# An antibody Fv against a Nocardia recombinase domain

A tryptophan on a helix was the landmark of this site on the target, a resolvase/invertase-type recombinase catalytic domain-containing protein from Nocardia. Every structure and binding outcome here came from computation rather than experiment.

Target sequence: MTLKPIAVGYLRRDIAGVAQPWNETQIRSLARRLGYNLAKTVVFGASTAHPVPELIEAARRAKADAVIVPSVTHFDGNAVPGELTRVVDVVTVSPEETYARWSLNPTRWSDHTPDPT

Starting Fv: VH: EVQLQESGPSLVKPSQTLSLTCSVTGDSISSNSWSWIRKFPGNKLEYMGYIYDDGDTDYHPSLKSRISITRDTSKNQHYLQLSSVTTEDTATYYCANGLFNYWGEGTLVTVSA VL: DIVLTQSPATLSVTPGDSVSLSCRASQSVNEFFHWYQQKSHESPRLLIKYISELESGIPSRFSGSGSGTDFTLSINSVETEDFGMYFCQQLSGNTATFGGGTKLEIK

Predicted structure:
Amino acid sequence: MTLKPIAVGYLRRDIAGVAQPWNETQIRSLARRLGYNLAKTVVFGASTAHPVPELIEAARRAKADAVIVPSVTHFDGNAVPGELTRVVDVVTVSPEETYARWSLNPTRWSDHTPDPT
Amino acid sequence: EVQLQESGPSLVKPSQTLSLTCSVTGDSISSNSWSWIRKFPGNKLEYMGYIYDDGDTDYHPSLKSRISITRDTSKNQHYLQLSSVTTEDTATYYCANGLFNYWGEGTLVTVSA
Amino acid sequence: DIVLTQSPATLSVTPGDSVSLSCRASQSVNEFFHWYQQKSHESPRLLIKYISELESGIPSRFSGSGSGTDFTLSINSVETEDFGMYFCQQLSGNTATFGGGTKLEIK
């Protein structure tokens, strides 16, 4: 196990526009401050047919504990998708908020309950 | 350190196309976004357009019908074309990175008959 | 489009004075609001990012504040190297907007 939880950044270019490099900088800074190892930032355009399923798959490949996004406006419906919080925490930059995993499954850290022997 | 340098003609006739080159050293143009900005006589700055790290572009709405930003990643250069220029397009033209914290030295382009 | 209106257009001061430069937006803007300095014959230089965060290498006599539509750049004890143009900038959608600038000049 790594000592730091893993995060994946996420943004939509059609939302970020010319602010995209600033959004990416904010995601890196927040990940550092909150103690995440930021594996990558996923950038999708308006043409991505199923962005949330694709983001979930990217997060699973990275073994991410969290997805960090600039704001909820990067999701359809301007809200954090429930299927995403079933598998990862979601952290927004502005306003800074954490949407903890809510699911019938245990949290990711409780699934890795230490076994000292 | 990232460095940017504009080049191109300093005099363009009305109705022609203004063409400028931004040469980048110290970074790959495919790992960043880049922009063009101009400063009019009287010190007014106008953002013109933007090219993303994957080559997609966004343009200021007032210029959208006349502007084209392109790139050549093998030369580490990006380009500005502005068609149908008038004397009102006389300005100093700058290229900059996506954060607008690295700028070229600027090149004065005069549009005159 | 959002319009950024800077005032005053020109500010004449003596080194050692403290000054404030105003930038007003035509509508509320997000945190992607920045300040730039441009000295004579130089390219613009980023001073303040995200409204109030100093860019690396910028002296602490510079500070930024504001929210919504009203923003201020302050210079505590102006030095001779500070004379020049100051521009505010905001980013939204597919565009960036610069203010008209304030010229800081020696009295």

Numbering ran sequentially along each chain, with binder residues labelled VH or VL. At the start, target Trp22 lay among VH Leu99 and VL Phe32, His34, Lys49, Tyr50 and Leu91. Target Arg13 formed salt bridges with VH Asp53 and Asp54.

## CDR-H2 and the VL loops

The first design, with arginine in place of VH Asp58 and aspartate in place of VL Phe32, was predicted to engage the target far less tightly than its parent, the starting Fv. The CDR-L1 ring had covered target Ala19, Trp22 and Gln26, whereas aspartate only grazed Ala19. The CDR-H2 arginine found no steady partner, and the pose shifted. Trading an aromatic face for a charge beside target Trp22 was a plausible cost, though neither swap was isolated.

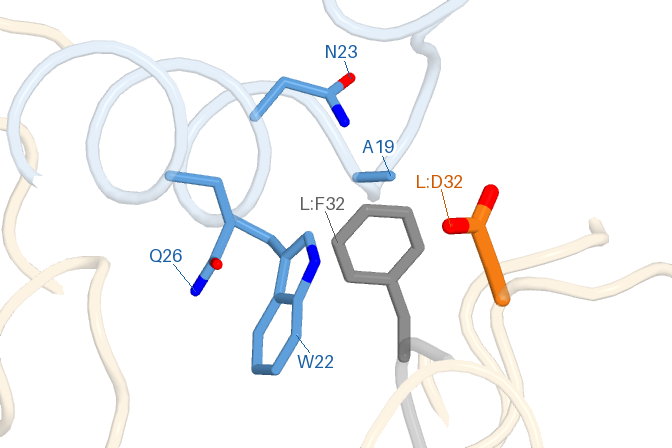
Aspartate in place of VL Phe32, with the old side chain gray, the new one orange, and target Ala19, Trp22, Asn23 and Gln26 blue. Only one of the repeated predictions is pictured each time, with dashes for its possible hydrogen bonds; the text goes by what most predictions agree on, which may be fewer bonds.

Phenylalanine in place of VH Tyr52, with serine in place of VH Gly98, was a probable impairment in the model. The tyrosine had rested against target Arg13, Gly17 and Gln20 and hydrogen-bonded to the Gly17 backbone. Phenylalanine, lacking the hydroxyl, kept only Arg13. The CDR-H3 serine met target Pro21, and either swap could have contributed to the decline.

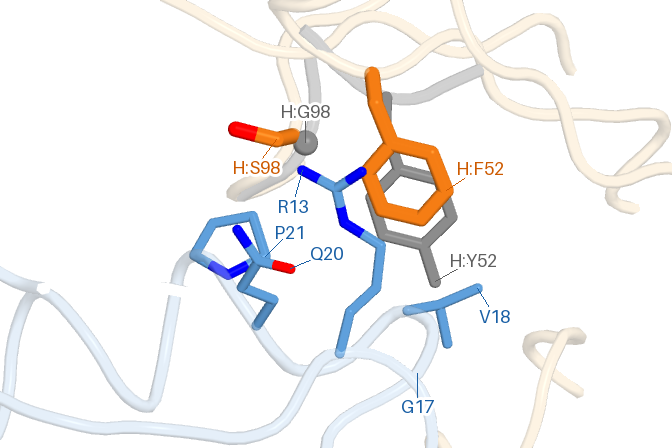
Phenylalanine in place of VH Tyr52 and serine in place of VH Gly98, with target Arg13, Gly17, Gln20 and Pro21.

The thing to know about asparagine in place of VL Phe32, with histidine in place of VL Gly93, was that it greatly weakened the predicted interaction. Asparagine reached target Ala19 but neither Trp22 nor Gln26. In CDR-L3, histidine lost the glycine's backbone hydrogen bond to target Val18, and the Fv moved on the target.

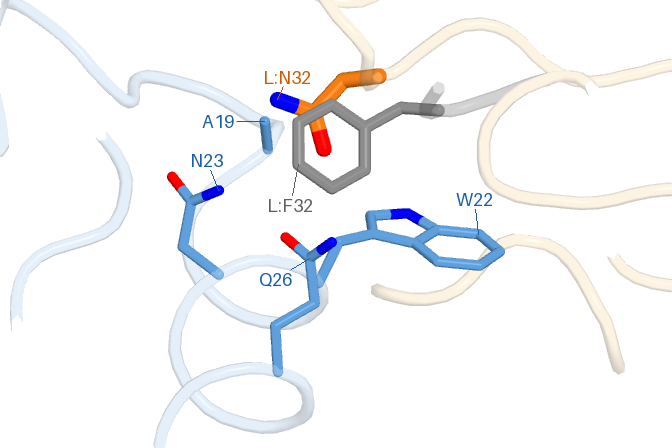
Asparagine in place of VL Phe32, with target Ala19, Trp22 and Gln26.

Phenylalanine in place of VL Tyr50 and proline in place of VL Thr95 produced modelled binding about equivalent to the parent's. The CDR-L2 ring lost its hydrogen bond to the target Trp22 backbone but still lay against Trp22 and Gln26, suggesting that the ring mattered more than the hydroxyl. Proline gave up a marginal contact with target Val18. Neither swap was kept.

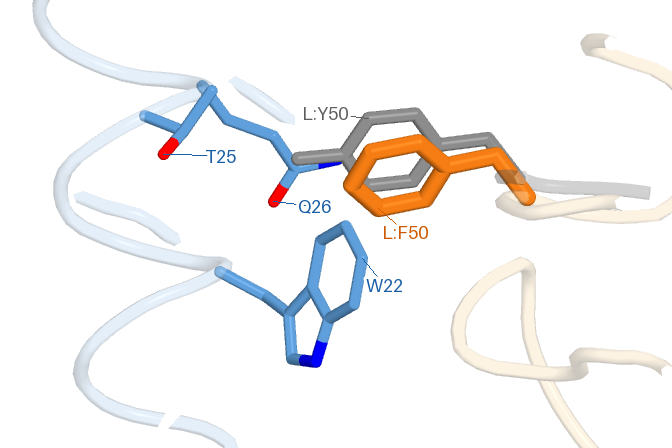
Phenylalanine in place of VL Tyr50, with target Trp22, Thr25 and Gln26.

## Around target Pro21 and Trp22

Phenylalanine in place of VH Tyr50 and tyrosine in place of VH Gly98 left the Fv a far weaker predicted binder. In the parent, VH Tyr50 in CDR-H2 had leaned on target Val18 and Pro21, while the glycine skimmed Val18, Pro21 and Trp22. A ring may not have fitted in the glycine's place, but no reliable complex emerged to show this.

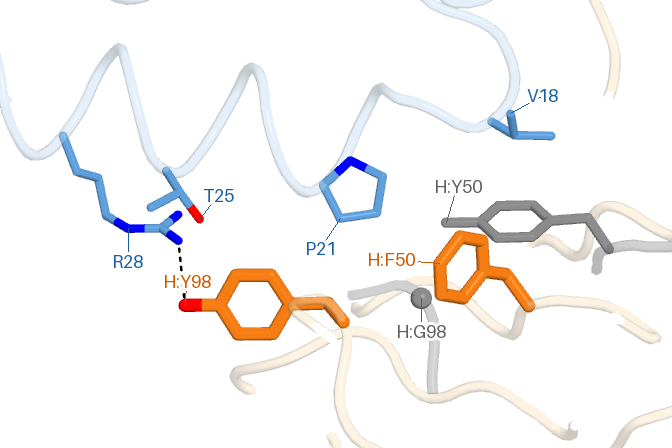
Phenylalanine in place of VH Tyr50 and tyrosine in place of VH Gly98, with target Val18, Pro21, Thr25 and Arg28.

The design bearing tyrosine in place of VH Gly98 and phenylalanine in place of VH Leu99 was expected to engage the target far less tightly than the parent. The leucine had contacted target Pro21 and Trp22. Two added rings might have crowded CDR-H3 against that helix, though the placement was again too uncertain to interpret.

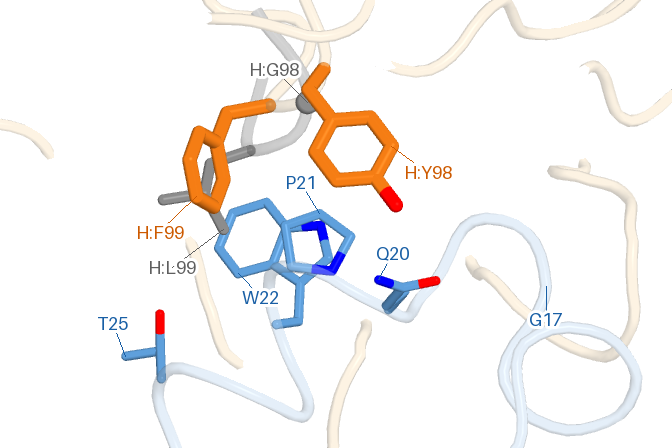
Tyrosine in place of VH Gly98 and phenylalanine in place of VH Leu99, with target Pro21, Trp22 and Thr25.

Tyrosine in place of VH Leu99, on its own, was computed to be a probable impairment. It kept target Trp22 but exchanged Pro21 for Thr25, a helical turn further along. A large ring apparently suited this position less well than leucine did.

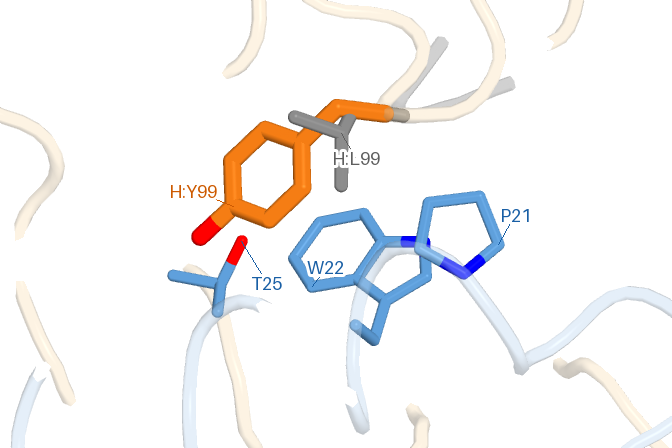
Tyrosine in place of VH Leu99, with target Pro21, Trp22 and Thr25.

The point about valine in place of VH Leu99, with tyrosine in place of VL Phe32, was that it strengthened the predicted interaction. Valine held target Pro21 and Trp22 with less bulk. Tyrosine preserved the ring's packing and added hydrogen bonds to target Asn23 and Gln26, whose amides are natural partners for a hydroxyl. Together the swaps seemingly outweighed losses elsewhere, including the salt bridge from VH Asp53 to target Arg13. This design became the parent.

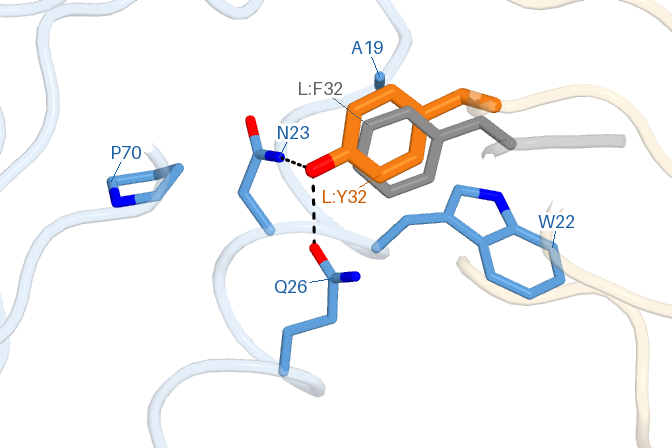
Tyrosine in place of VL Phe32, with target Ala19, Trp22, Asn23 and Gln26.

## CDR-L2 and CDR-L3

Phenylalanine in place of VL Tyr50 and isoleucine in place of VL Leu91 produced looser modelled binding than the new parent. Both kept their predecessors' partners: target Trp22 and Gln26 for the ring, and target Val18, Ala19 and Trp22 for isoleucine. VL Leu46 slipped off Trp22 while polar contacts returned elsewhere, so the contacts did not clearly explain the result.

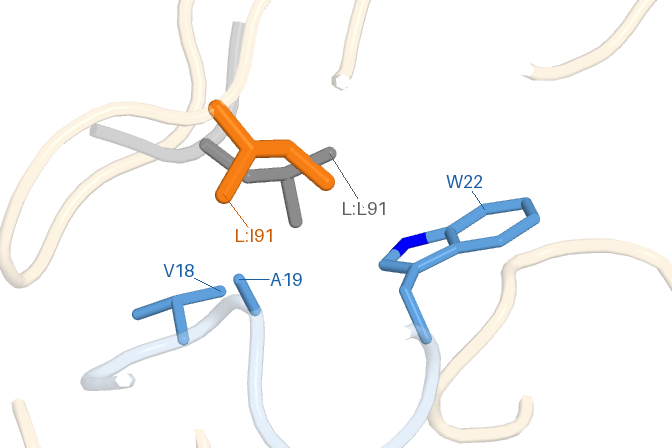
Isoleucine in place of VL Leu91, with target Val18, Ala19 and Trp22.

Glycine in place of VL Tyr50 left the Fv a weaker binder by prediction. The ring's contacts with target Trp22 and Gln26 vanished, and the framework residue VL Leu46 also lost Trp22. The swap probably removed one wall of the tryptophan's pocket.

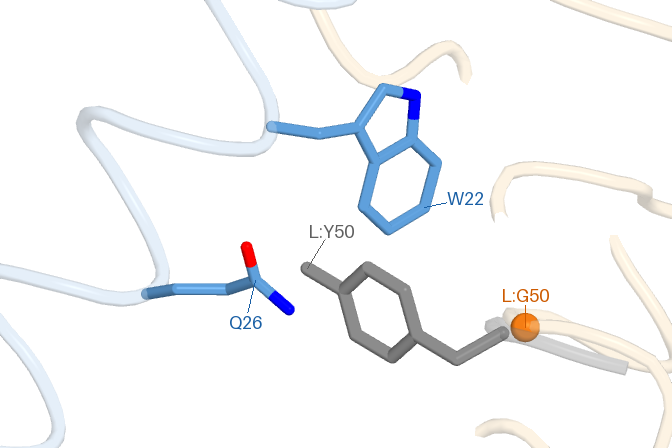
Glycine in place of VL Tyr50, with target Trp22 and Gln26.

The design bearing valine in place of VL Ala96 was predicted to engage the target more tightly than the parent. Alanine had only brushed Val18 in a target loop, whereas valine packed against it, likely filling a small hydrophobic gap. VH Tyr50 also gained a hydrogen bond to the target Val18 backbone. The swap was carried forward.

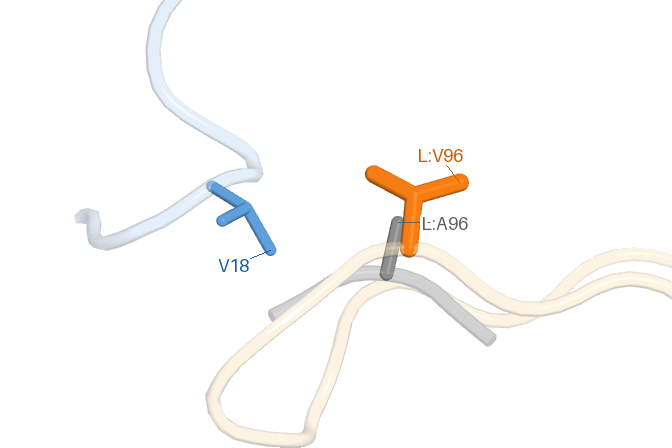
Valine in place of VL Ala96, with target Val18.

## CDR-H3 and CDR-L1 along the helix

Tryptophan in place of VH Phe100 was a probable impairment in the model. Phenylalanine had just reached target Trp22, yet the larger ring made no lasting target contact. VH Tyr50 lost its hold on target Val18, and VL Leu91 lost Trp22, suggesting that the bulk disturbed its surroundings in this parent.

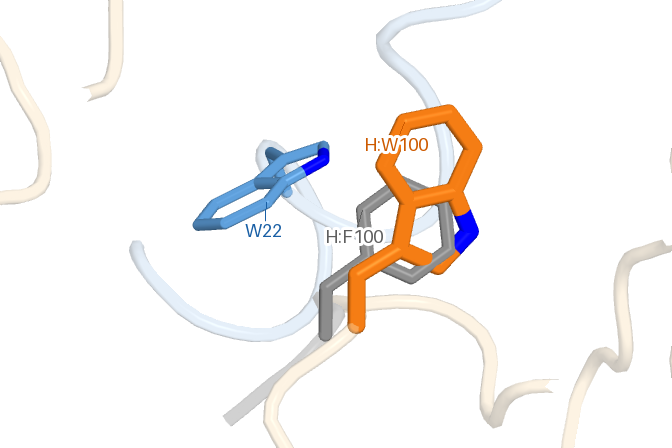
Tryptophan in place of VH Phe100, with target Trp22.

The thing to know about lysine in place of VL Tyr32, with leucine in place of VL His34, was that it sharply weakened the computed interaction. Leucine still touched target Trp22, as histidine had. Lysine retained only target Ala19, losing the packing on Trp22 and Gln26 and the hydrogen bonds to Asn23 and Gln26. The missing ring was again a suspect, though its effect was not isolated.

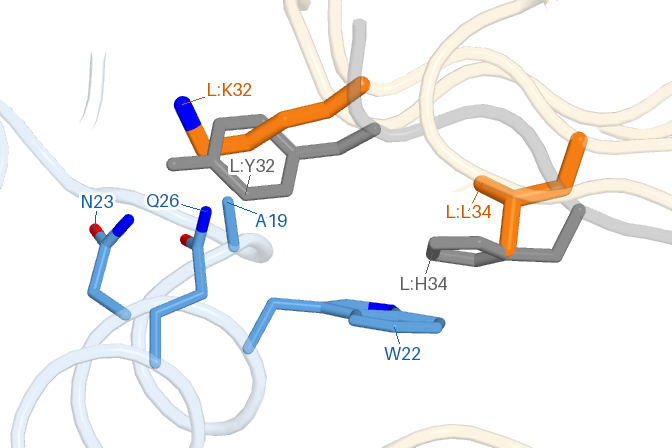
Lysine in place of VL Tyr32 and leucine in place of VL His34, with target Ala19, Trp22, Asn23 and Gln26.

Glycine in place of VH Val99 and tryptophan in place of VH Phe100 produced tighter predicted binding than the parent. Glycine gave up valine's packing on target Pro21 and Trp22, but its backbone hydrogen-bonded to Thr25, and the new tryptophan now lay against Trp22. In CDR-H1, VH Ser31 and Ser33 gained hydrogen bonds to target Arg28 and Glu24, respectively, while contacts with target Arg13 fell away. Since the same tryptophan had hurt beside valine, glycine probably supplied the room or flexibility it needed. Both swaps joined the parent.

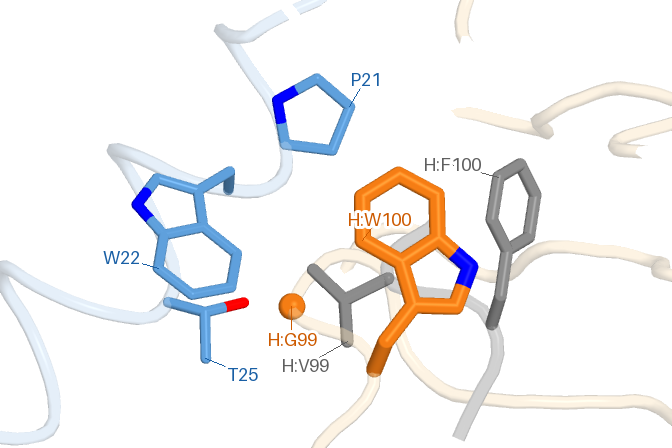
Glycine in place of VH Val99 and tryptophan in place of VH Phe100, with target Pro21, Trp22 and Thr25.

Serine in place of VH Gly98 and isoleucine in place of VL His34 left the Fv a far weaker modelled binder. Serine added hydrogen bonds to target Thr25 and the Pro21 backbone, and isoleucine kept Trp22. However, VH Tyr50 lost its bond to target Val18, VL Tyr32 its packing on Asn23, and VL Leu46 its contact with Trp22. The new bonds may have come at the expense of the wider fit.

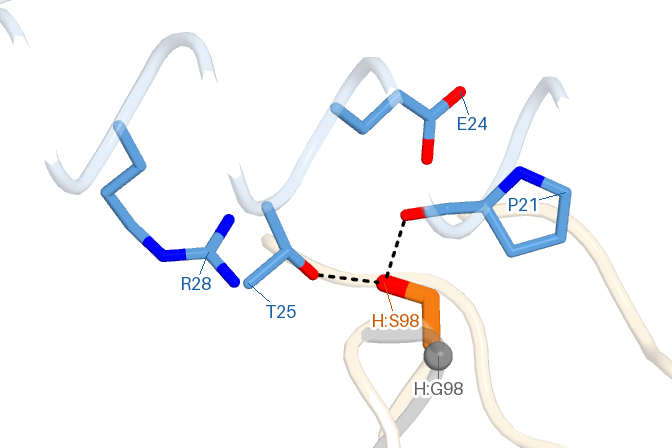
Serine in place of VH Gly98, with target Pro21, Glu24, Thr25 and Arg28.

## The CDR-H2 tyrosines

The design bearing glycine in place of VH Tyr50 and lysine in place of VH Tyr52 was predicted to engage the target far less tightly than the parent. Both rings had rested on target Pro21, with the first also bonding to the Val18 backbone and the second touching Gln20. The variant could not be placed reliably, so the loss of that aromatic surface was only a likely explanation.

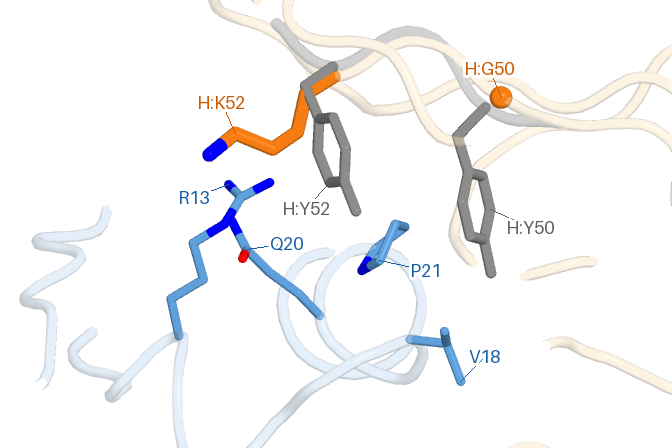
Glycine in place of VH Tyr50 and lysine in place of VH Tyr52, laid onto the parent's pose, with target Arg13, Val18, Gln20 and Pro21.

## The whole interface

The best design carried VH Gly99 and Trp100 with VL Tyr32 and Val96. It was predicted to bind far better than the starting Fv, through a confidently modelled interface.

Final Fv: VH: EVQLQESGPSLVKPSQTLSLTCSVTGDSISSNSWSWIRKFPGNKLEYMGYIYDDGDTDYHPSLKSRISITRDTSKNQHYLQLSSVTTEDTATYYCANGGWNYWGEGTLVTVSA VL: DIVLTQSPATLSVTPGDSVSLSCRASQSVNEYFHWYQQKSHESPRLLIKYISELESGIPSRFSGSGSGTDFTLSINSVETEDFGMYFCQQLSGNTVTFGGGTKLEIK

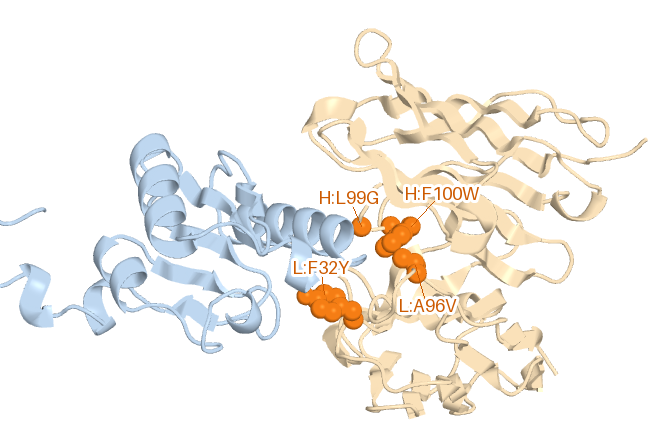
The final complex, with the target pale blue, the binder pale orange and the side chains that differ from the start as orange spheres.

Above all, the predictions favored enclosing target Trp22, using VH Trp100 and VL Tyr32, His34, Leu46, Lys49, Tyr50 and Leu91. They favored rings at VL 32 and 50, the former able to hydrogen-bond to target Asn23, and a modest hydrophobic side chain at VL 96 against target Val18. In VH, they favored tyrosines at 50 and 52 over target Pro21, glycines at 98 and 99 beside the helix, and polar CDR-H1 residues facing target Glu24 and Arg28.

The swaps to avoid were tyrosine at VH 99, glycine at VL 50, and tryptophan at VH 100 without the neighbouring glycine. Every design that replaced VH Gly98, VL His34 or the ring at VL 32 also had poorer predicted binding, although each carried a second swap that may have shared the blame.